User: The target is an antibiotic biosynthesis monooxygenase from Bacteroidota.

Target sequence: MIRIVKMTFKTEMIDQFIEVFEGAKPKIEALPGCSKVDLIQEINDPRIIMTQSIWESPEALEEYRHSELFKSTWAKTKILFDDKPQAWSLEKIR

Starting antibody Fv, numbered sequentially along each chain: VH: QVQLVQSGAEVKKPGASVKVSCKAFGYTFTEYDMHWVRQAPGQGLEWVGWISPYKGKTNYAQKFQGRVTMTRDTSISTAYMELSRLRSDDTAVYYCARYDPDDEDHQIWGQGTMVTVSS VL: DIQMTQSPSSVSASVGDRVTIACRASESIEGNLNWYQQRPGKAPQLLIYANYLLASGVPSRFSGSGSGTDFTLTINSLQPEDFATYYCQQDYDLPFTFGGGTKLEIK

Modelled complex:
Amino acid sequence: MIRIVKMTFKTEMIDQFIEVFEGAKPKIEALPGCSKVDLIQEINDPRIIMTQSIWESPEALEEYRHSELFKSTWAKTKILFDDKPQAWSLEKIR
Amino acid sequence: QVQLVQSGAEVKKPGASVKVSCKAFGYTFTEYDMHWVRQAPGQGLEWVGWISPYKGKTNYAQKFQGRVTMTRDTSISTAYMELSRLRSDDTAVYYCARYDPDDEDHQIWGQGTMVTVSS
Amino acid sequence: DIQMTQSPSSVSASVGDRVTIACRASESIEGNLNWYQQRPGKAPQLLIYANYLLASGVPSRFSGSGSGTDFTLTINSLQPEDFATYYCQQDYDLPFTFGGGTKLEIK
Repeated sequence: MIRIVKMTFKTEMIDQFIEVFEGAKPKIEALPGCSKVDLIQEINDPRIIMTQSIWESPEALEEYRHSELFKSTWAKTKILFDDKPQAWSLEKIR
Repeated sequence: QVQLVQSGAEVKKPGASVKVSCKAFGYTFTEYDMHWVRQAPGQGLEWVGWISPYKGKTNYAQKFQGRVTMTRDTSISTAYMELSRLRSDDTAVYYCARYDPDDEDHQIWGQGTMVTVSS
Repeated sequence: DIQMTQSPSSVSASVGDRVTIACRASESIEGNLNWYQQRPGKAPQLLIYANYLLASGVPSRFSGSGSGTDFTLTINSLQPEDFATYYCQQDYDLPFTFGGGTKLEIK
């Protein structure tokens, strides 16, 4: 299962967000059922950054989303936004 | 349309229990947490707890621990809050709300259920 | 529990006025603050989340500011539909907690 979270940051907060992500990435990847968490950035608008994460099941993601790691990371992240976030849970169909 | 529809008003005596229902429409019920918030007449808002409908995981405010039970029936997209050993100060409007910290813009609130506890 | 203190408890204002409502957390919530509008007999509606992000459909005359423990909701050029009760709420730590509310009344 692929989880995409699209975020739009204030330009001056992009570096702060990357720092928050780098601190969280190894901890998230160490969670049961998580195999990878990457950042991907829009090539024309650097304020738009997405996390792409790989989870073995929806259950694994749900356990993460109720964890202290998620709550603390998200709390530090959402205060940096310039626009509303969006998220999708996706299945590869081709 | 996305909406939450709650059960009707209840009148109870002290010591009884009440079970309020909240039926979800227009979205995948198991993908979002359901929160319960109450408001006594003329008072502010008070968080009661939440339930994750996927596996039924719950978290209750300490004030309600031991008296509140939150459940759900995923086959009919319905969440429930049961409050036992009712007291007169449990008289309030009880709201269900769809809330997810990573999708806050899509909060949806039910219309509220008035629960009156009187002798 | 994180206590949320809201002031004033009520304010009288006229259409076109600028109104400011204050909210204080008992400990830092790092900008994890929501604002709600509640009209009489209706459920609360989200106005602002993460202190400053407008919910969909909320007019730009609403804004949030502050950080840490001290937060402000500002309504510029008050409209007739803005007469309601306003609540702040922290979603930093459980249990989520609300301010006591501020009733905005027509002068």

None of these binders has been made or tested, so all structures and binding effects are predictions.

Which direction does binding move with VL Y52R?

Advisor: Upward, in the prediction. The CDR-L2 tyrosine lies against target K10, I79 and F81 and hydrogen-bonds to the backbone of the last two. Arginine gives that up and sits near the like charge of K10, so its own contacts do not explain the gain. Elsewhere, VL E30 meets target I79, and VH W50 shifts from target H66 to K71. This candidate becomes the template, the design that further swaps build on.

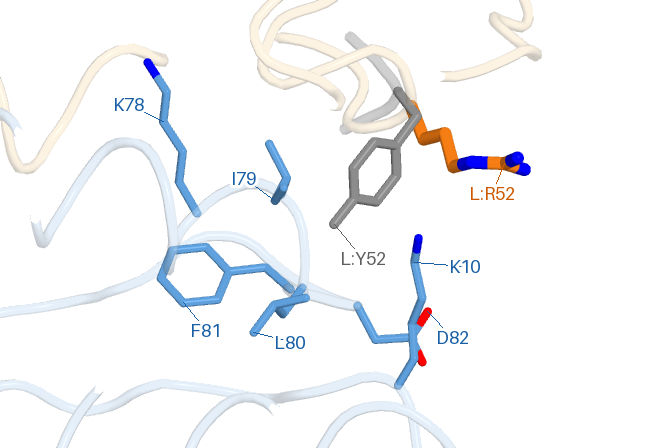
VL Y52R near target K10, I79 and F81, with the old side chain gray, the new one orange and target residues blue. Only one of the repeated predictions is pictured each time, with dashes for its possible hydrogen bonds; the description keeps to bonds found in a majority of the models.

User: Does VL G31F strengthen binding to the target?

Advisor: No, predicted binding gets far weaker. This CDR-L1 glycine only grazes target I79, and with phenylalanine the binder cannot be placed reliably. There may be no room for a ring here. The template keeps glycine.

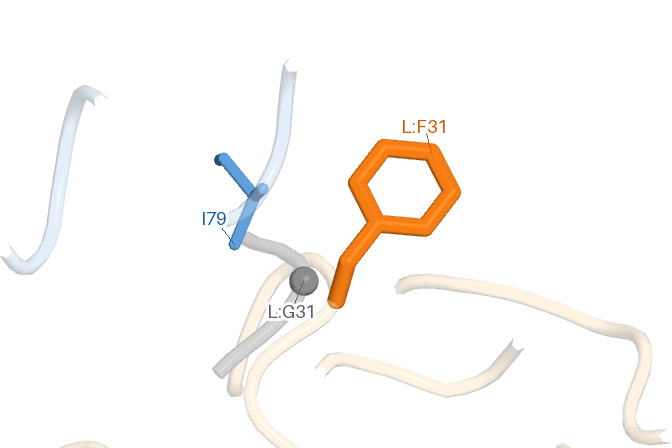
VL G31F beside target I79.

User: Suppose someone swaps in VL G31L+Y49H. Is that an upgrade?

Advisor: No, a large predicted downgrade, so neither swap is kept. In the template, VL G31 brushes target I79, and framework residue VL Y49 brushes target K84 and P85. The candidate has no dependable bound arrangement. Crowding at VL position 31 would fit both leucine and phenylalanine, though the histidine's share cannot be separated out.

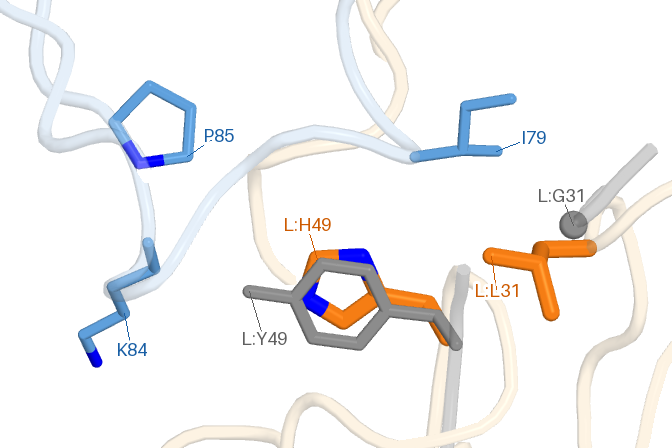
VL G31L+Y49H with target I79, K84 and P85.

User: Compared with the template, does the VL Y49F version have improved binding?

Advisor: No, computed binding is on a par. Without its hydroxyl, the ring settles against target K84. VL N32 gains a hydrogen bond to target K78, while VL E30 leaves target I79. The hydroxyl appears dispensable, but the template stays as it is.

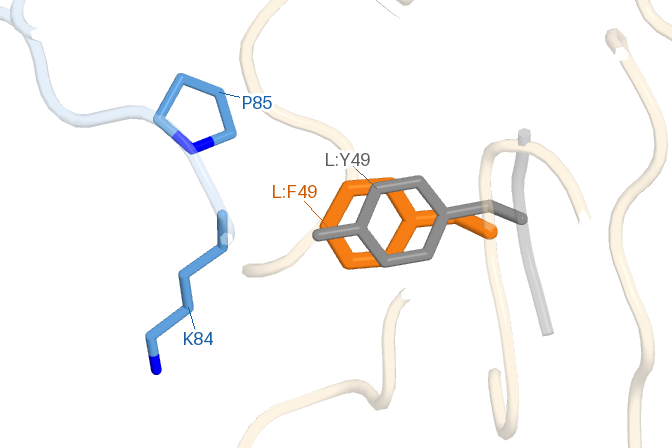
VL Y49F next to target K84 and P85.

User: Does VL N32F give better affinity than the template has?

Advisor: No, poorer predicted affinity. The CDR-L1 asparagine rests on target A75 and hydrogen-bonds to its backbone. Phenylalanine spreads over target A75, K78 and I79, but its side chain cannot form that bond. The wider contact apparently fails to replace a well-placed amide, even with new salt bridges elsewhere. Asparagine stays.

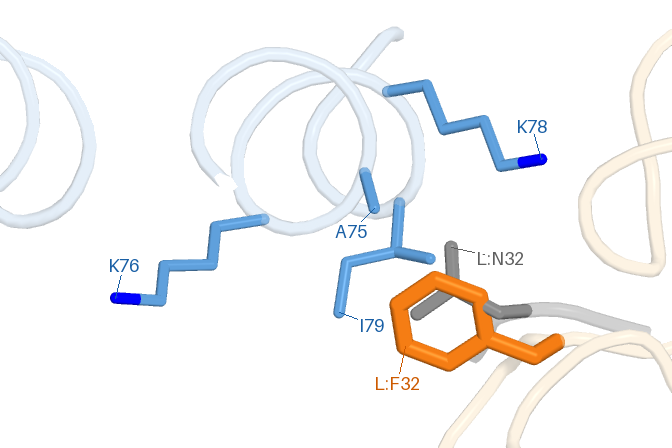
VL N32F with target A75, K78 and I79.

User: Rate VH S52A+D102S: helps, hurts, or neutral?

Advisor: Neutral, as modelled. In CDR-H2, alanine still touches target H66 but lacks the serine's hydrogen bond to it. In CDR-H3, the new serine keeps contact with target W74 while losing the aspartate's contact with target F70 and its salt bridges to target R3 and R65. The contacts do not explain why these losses cost so little. Neither swap carries forward.

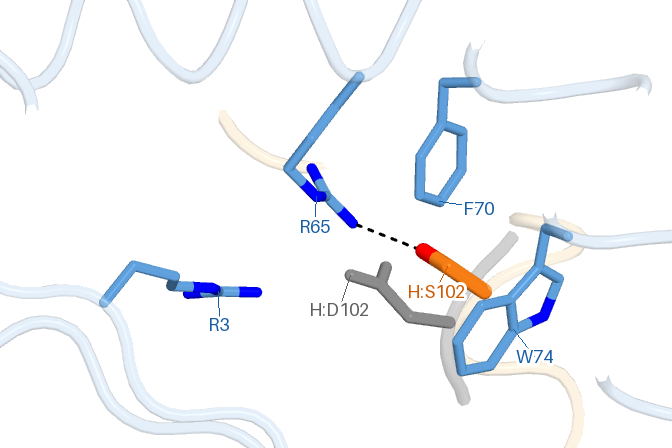
VH D102S among target R3, R65, F70 and W74.

User: Which way does binding move with VL L53Y?

Advisor: Downward, by prediction. The CDR-L2 leucine lies along target loop residues F81, D82 and D83. Tyrosine holds only F81, adding a hydrogen bond to its backbone, and VL S56 loses its bond to target K84. The rigid ring may fit this loop less well than a compact, branched side chain. Leucine stays.

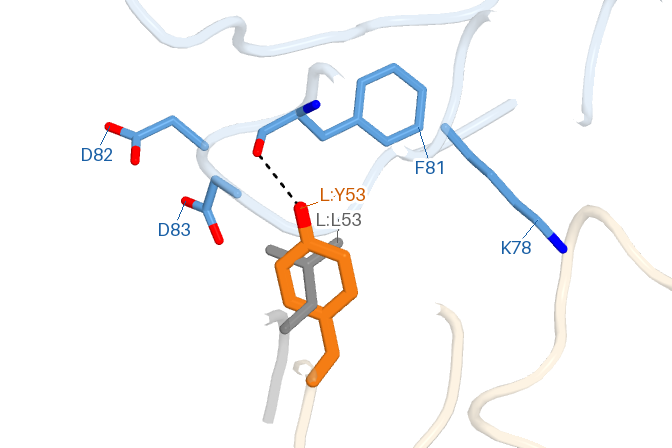
VL L53Y beside target F81, D82 and D83.

User: Does VH S52H strengthen binding?

Advisor: No, computed binding stays about the same. Histidine leans on target H66 as serine does, but without the hydrogen bond, which suggests that bond contributes little. The template is unchanged.

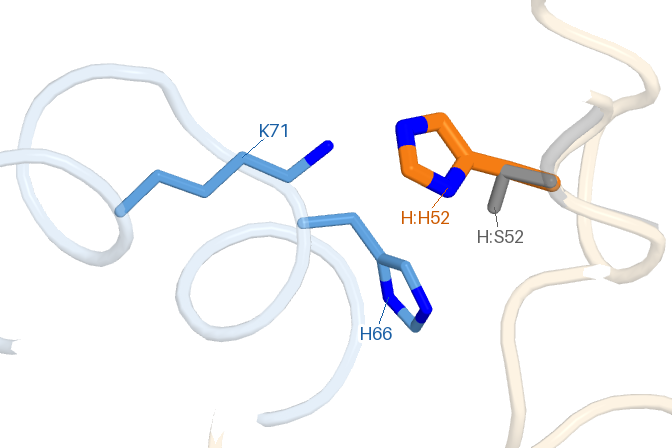
VH S52H with target H66 and K71.

User: Suppose VH D103L goes in. Is that an upgrade for binding?

Advisor: Yes, a predicted upgrade. This CDR-H3 aspartate has no stable partner on the target, whereas leucine nestles against target P85, Q86 and A87, where a loop runs into a strand. Nearby, VH P101 trades its backbone hydrogen bond to target W74 for contact with target R65 and H66. The likely benefit is that a nonpolar side chain can cover this uncharged patch without the cost of stripping water from a carboxylate. This candidate is the new template.

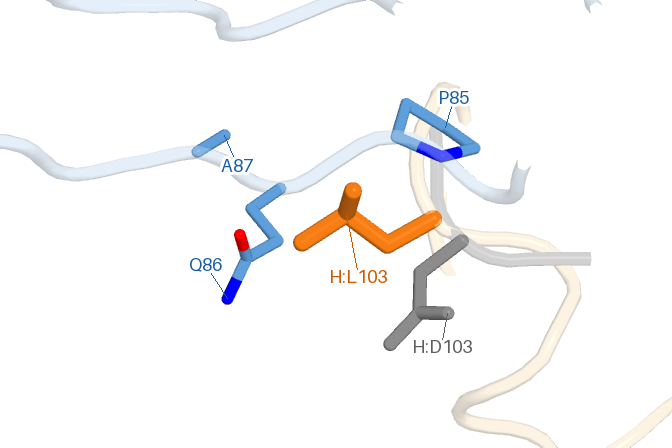
VH D103L alongside target P85, Q86 and A87.

User: Against that template, does VH E31R improve binding?

Advisor: No, modelled binding is level. The CDR-H1 glutamate hydrogen-bonds through its backbone to target R65, while arginine only skims target E62 and R65. Neither forms a salt bridge, which may be why reversing the charge matters so little. The swap is not kept.

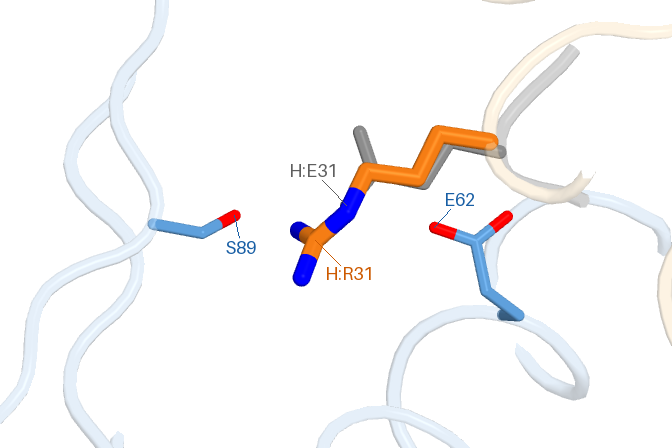
VH E31R with target E62 and S89.

User: Does VH Y54I give better affinity than the template?

Advisor: No, expected affinity is about equal. The CDR-H2 tyrosine covers E59, E62 and E63 on a target helix, and isoleucine reaches only E62. New contacts may compensate, as VH D33 and W50 press on target H66 and VH K55 meets target E59. Tyrosine stays.

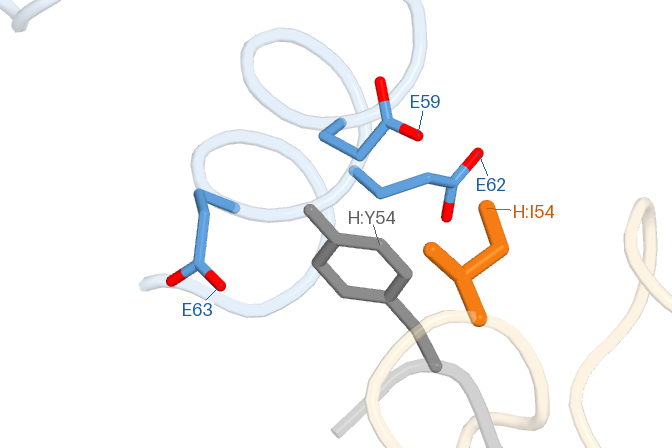
VH Y54I near target E59, E62 and E63.

User: Rate VL L53F: helps, hurts, or neutral?

Advisor: It hurts predicted binding. Leucine touches target F81 and D83 in the current template, and phenylalanine adds target D82 and K84. Touching more of the loop is evidently not enough. Since tyrosine also fares worse, the aromatic shape seems a likelier problem than the hydroxyl. The template keeps leucine.

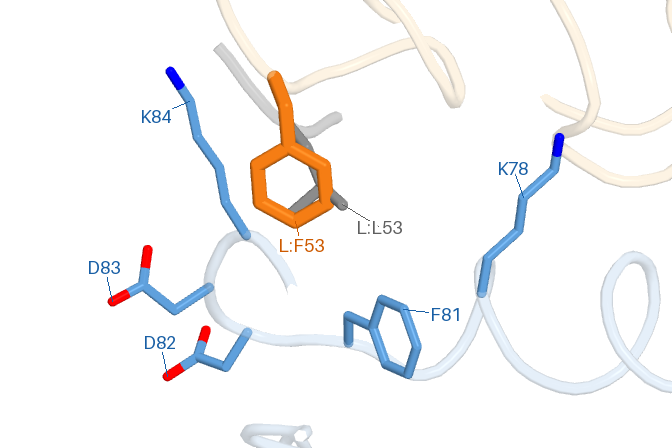
VL L53F with target F81, D82, D83 and K84.

User: Which direction does binding move with VH D102E?

Advisor: Upward, as computed. Glutamate keeps the same salt bridges to target R3 and R65 and the same contact with target F70 and W74. Its extra methylene may ease the geometry and let neighboring loops settle: VH D33 and W50 now rest on target H66, and VH S52 bonds to target E62. Fit is a more plausible explanation than charge alone, given that serine here is tolerated alongside VH S52A. The swap joins the template.

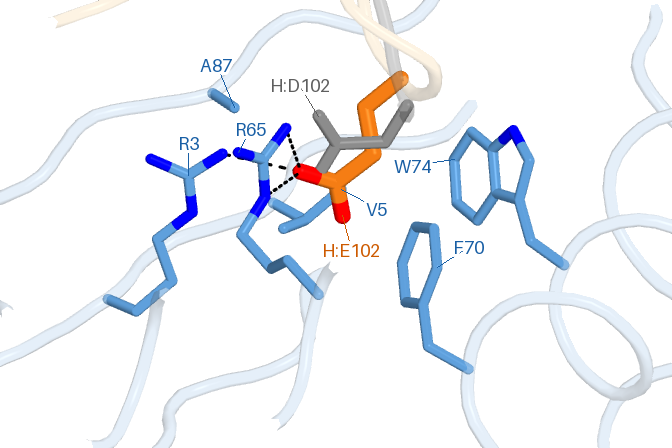
VH D102E among target R3, R65, F70 and W74.

User: Does VH K55I + VL L94Y strengthen binding?

Advisor: Yes, the pair strengthens predicted binding. In CDR-H2, lysine lies against target E59, while isoleucine lies against target E62 and E63, presumably along their hydrocarbon portions. In CDR-L3, leucine hardly reaches target K71, whereas tyrosine sits against it, an arrangement that suits a flat ring and a long lysine chain. VH K57 also exchanges a salt bridge with target E63 for a hydrogen bond to the backbone of target H66. Neither swap can be credited alone, and both enter the template.

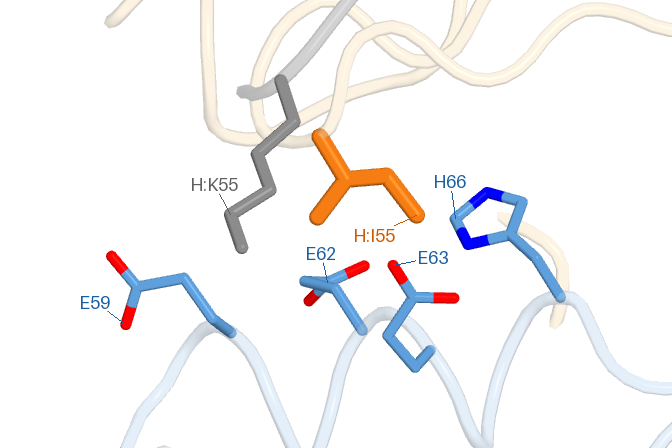
VH K55I beside target E59, E62, E63 and H66.

User: Compared with the template, does the VL N32S version bind better?

Advisor: No, modelled binding declines. Asparagine contacts target A75 and K78 and bonds to the A75 backbone. The shorter serine scarcely reaches either and loses the bond. Both a larger and a smaller replacement forfeit that bond and fare worse, which suggests it matters. Asparagine remains.

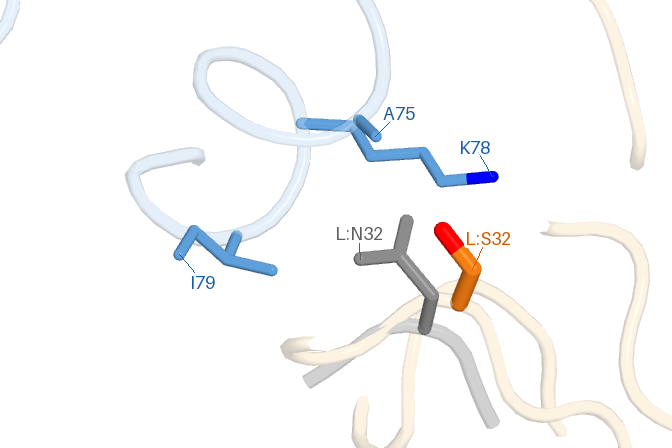
VL N32S near target A75, K78 and I79.

User: Does VH S52N give this binder better affinity?

Advisor: No, about equal predicted affinity. Asparagine rests on target H66 just as serine does, while VH P101 shifts contact from target R65 to H66. As with alanine and histidine, the position seems tolerant. The template keeps serine.

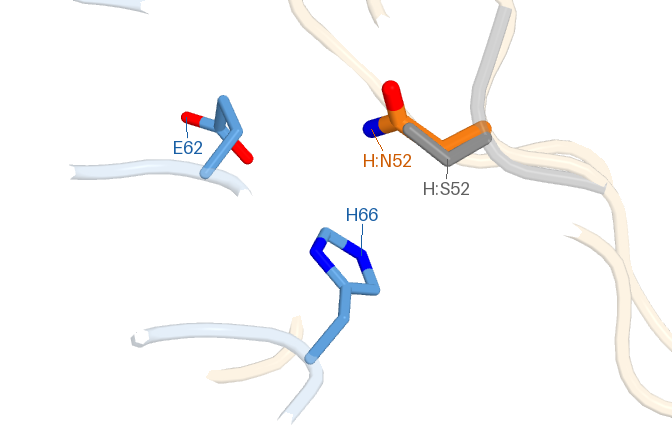
VH S52N with target E62 and H66.

User: Which design is best overall?

Advisor: The template carrying VH K55I+D102E+D103L and VL Y52R+L94Y. It is predicted to bind far better than the starting Fv, and its interface is modelled with confidence.

Its sequence: VH: QVQLVQSGAEVKKPGASVKVSCKAFGYTFTEYDMHWVRQAPGQGLEWVGWISPYIGKTNYAQKFQGRVTMTRDTSISTAYMELSRLRSDDTAVYYCARYDPELEDHQIWGQGTMVTVSS VL: DIQMTQSPSSVSASVGDRVTIACRASESIEGNLNWYQQRPGKAPQLLIYANRLLASGVPSRFSGSGSGTDFTLTINSLQPEDFATYYCQQDYDYPFTFGGGTKLEIK

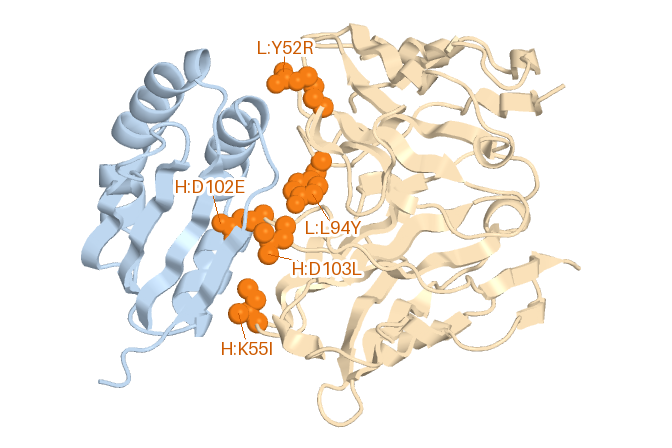
The whole final complex, with the target pale blue, the binder pale orange and side chains that differ from the start as orange spheres.

User: What does this target want from a binder?

Advisor: The predictions favor a CDR-H3 that is acidic where it has basic partners: VH D100 with target R65, VH E102 with target R3 and R65, VH E104 with target K78, and VH D105 with target K84. Glutamate outdoes aspartate at VH 102, while VH 103 prefers leucine against target P85 to A87. As a pair, isoleucine at VH 55 on the acidic helix and tyrosine at VL 94 on target K71 are also favored.

On the rest of VL, they favor the amide of N32 at the target A75 backbone, leucine at 53 along the target F81 loop, and arginine over tyrosine at 52, for reasons the contacts leave unclear. They argue against bulk at VL 31, aromatic rings at VL 53 and losing the VL N32 hydrogen bond. The swaps tried at VH 31, 52 and 54, like VL Y49F, make little predicted difference.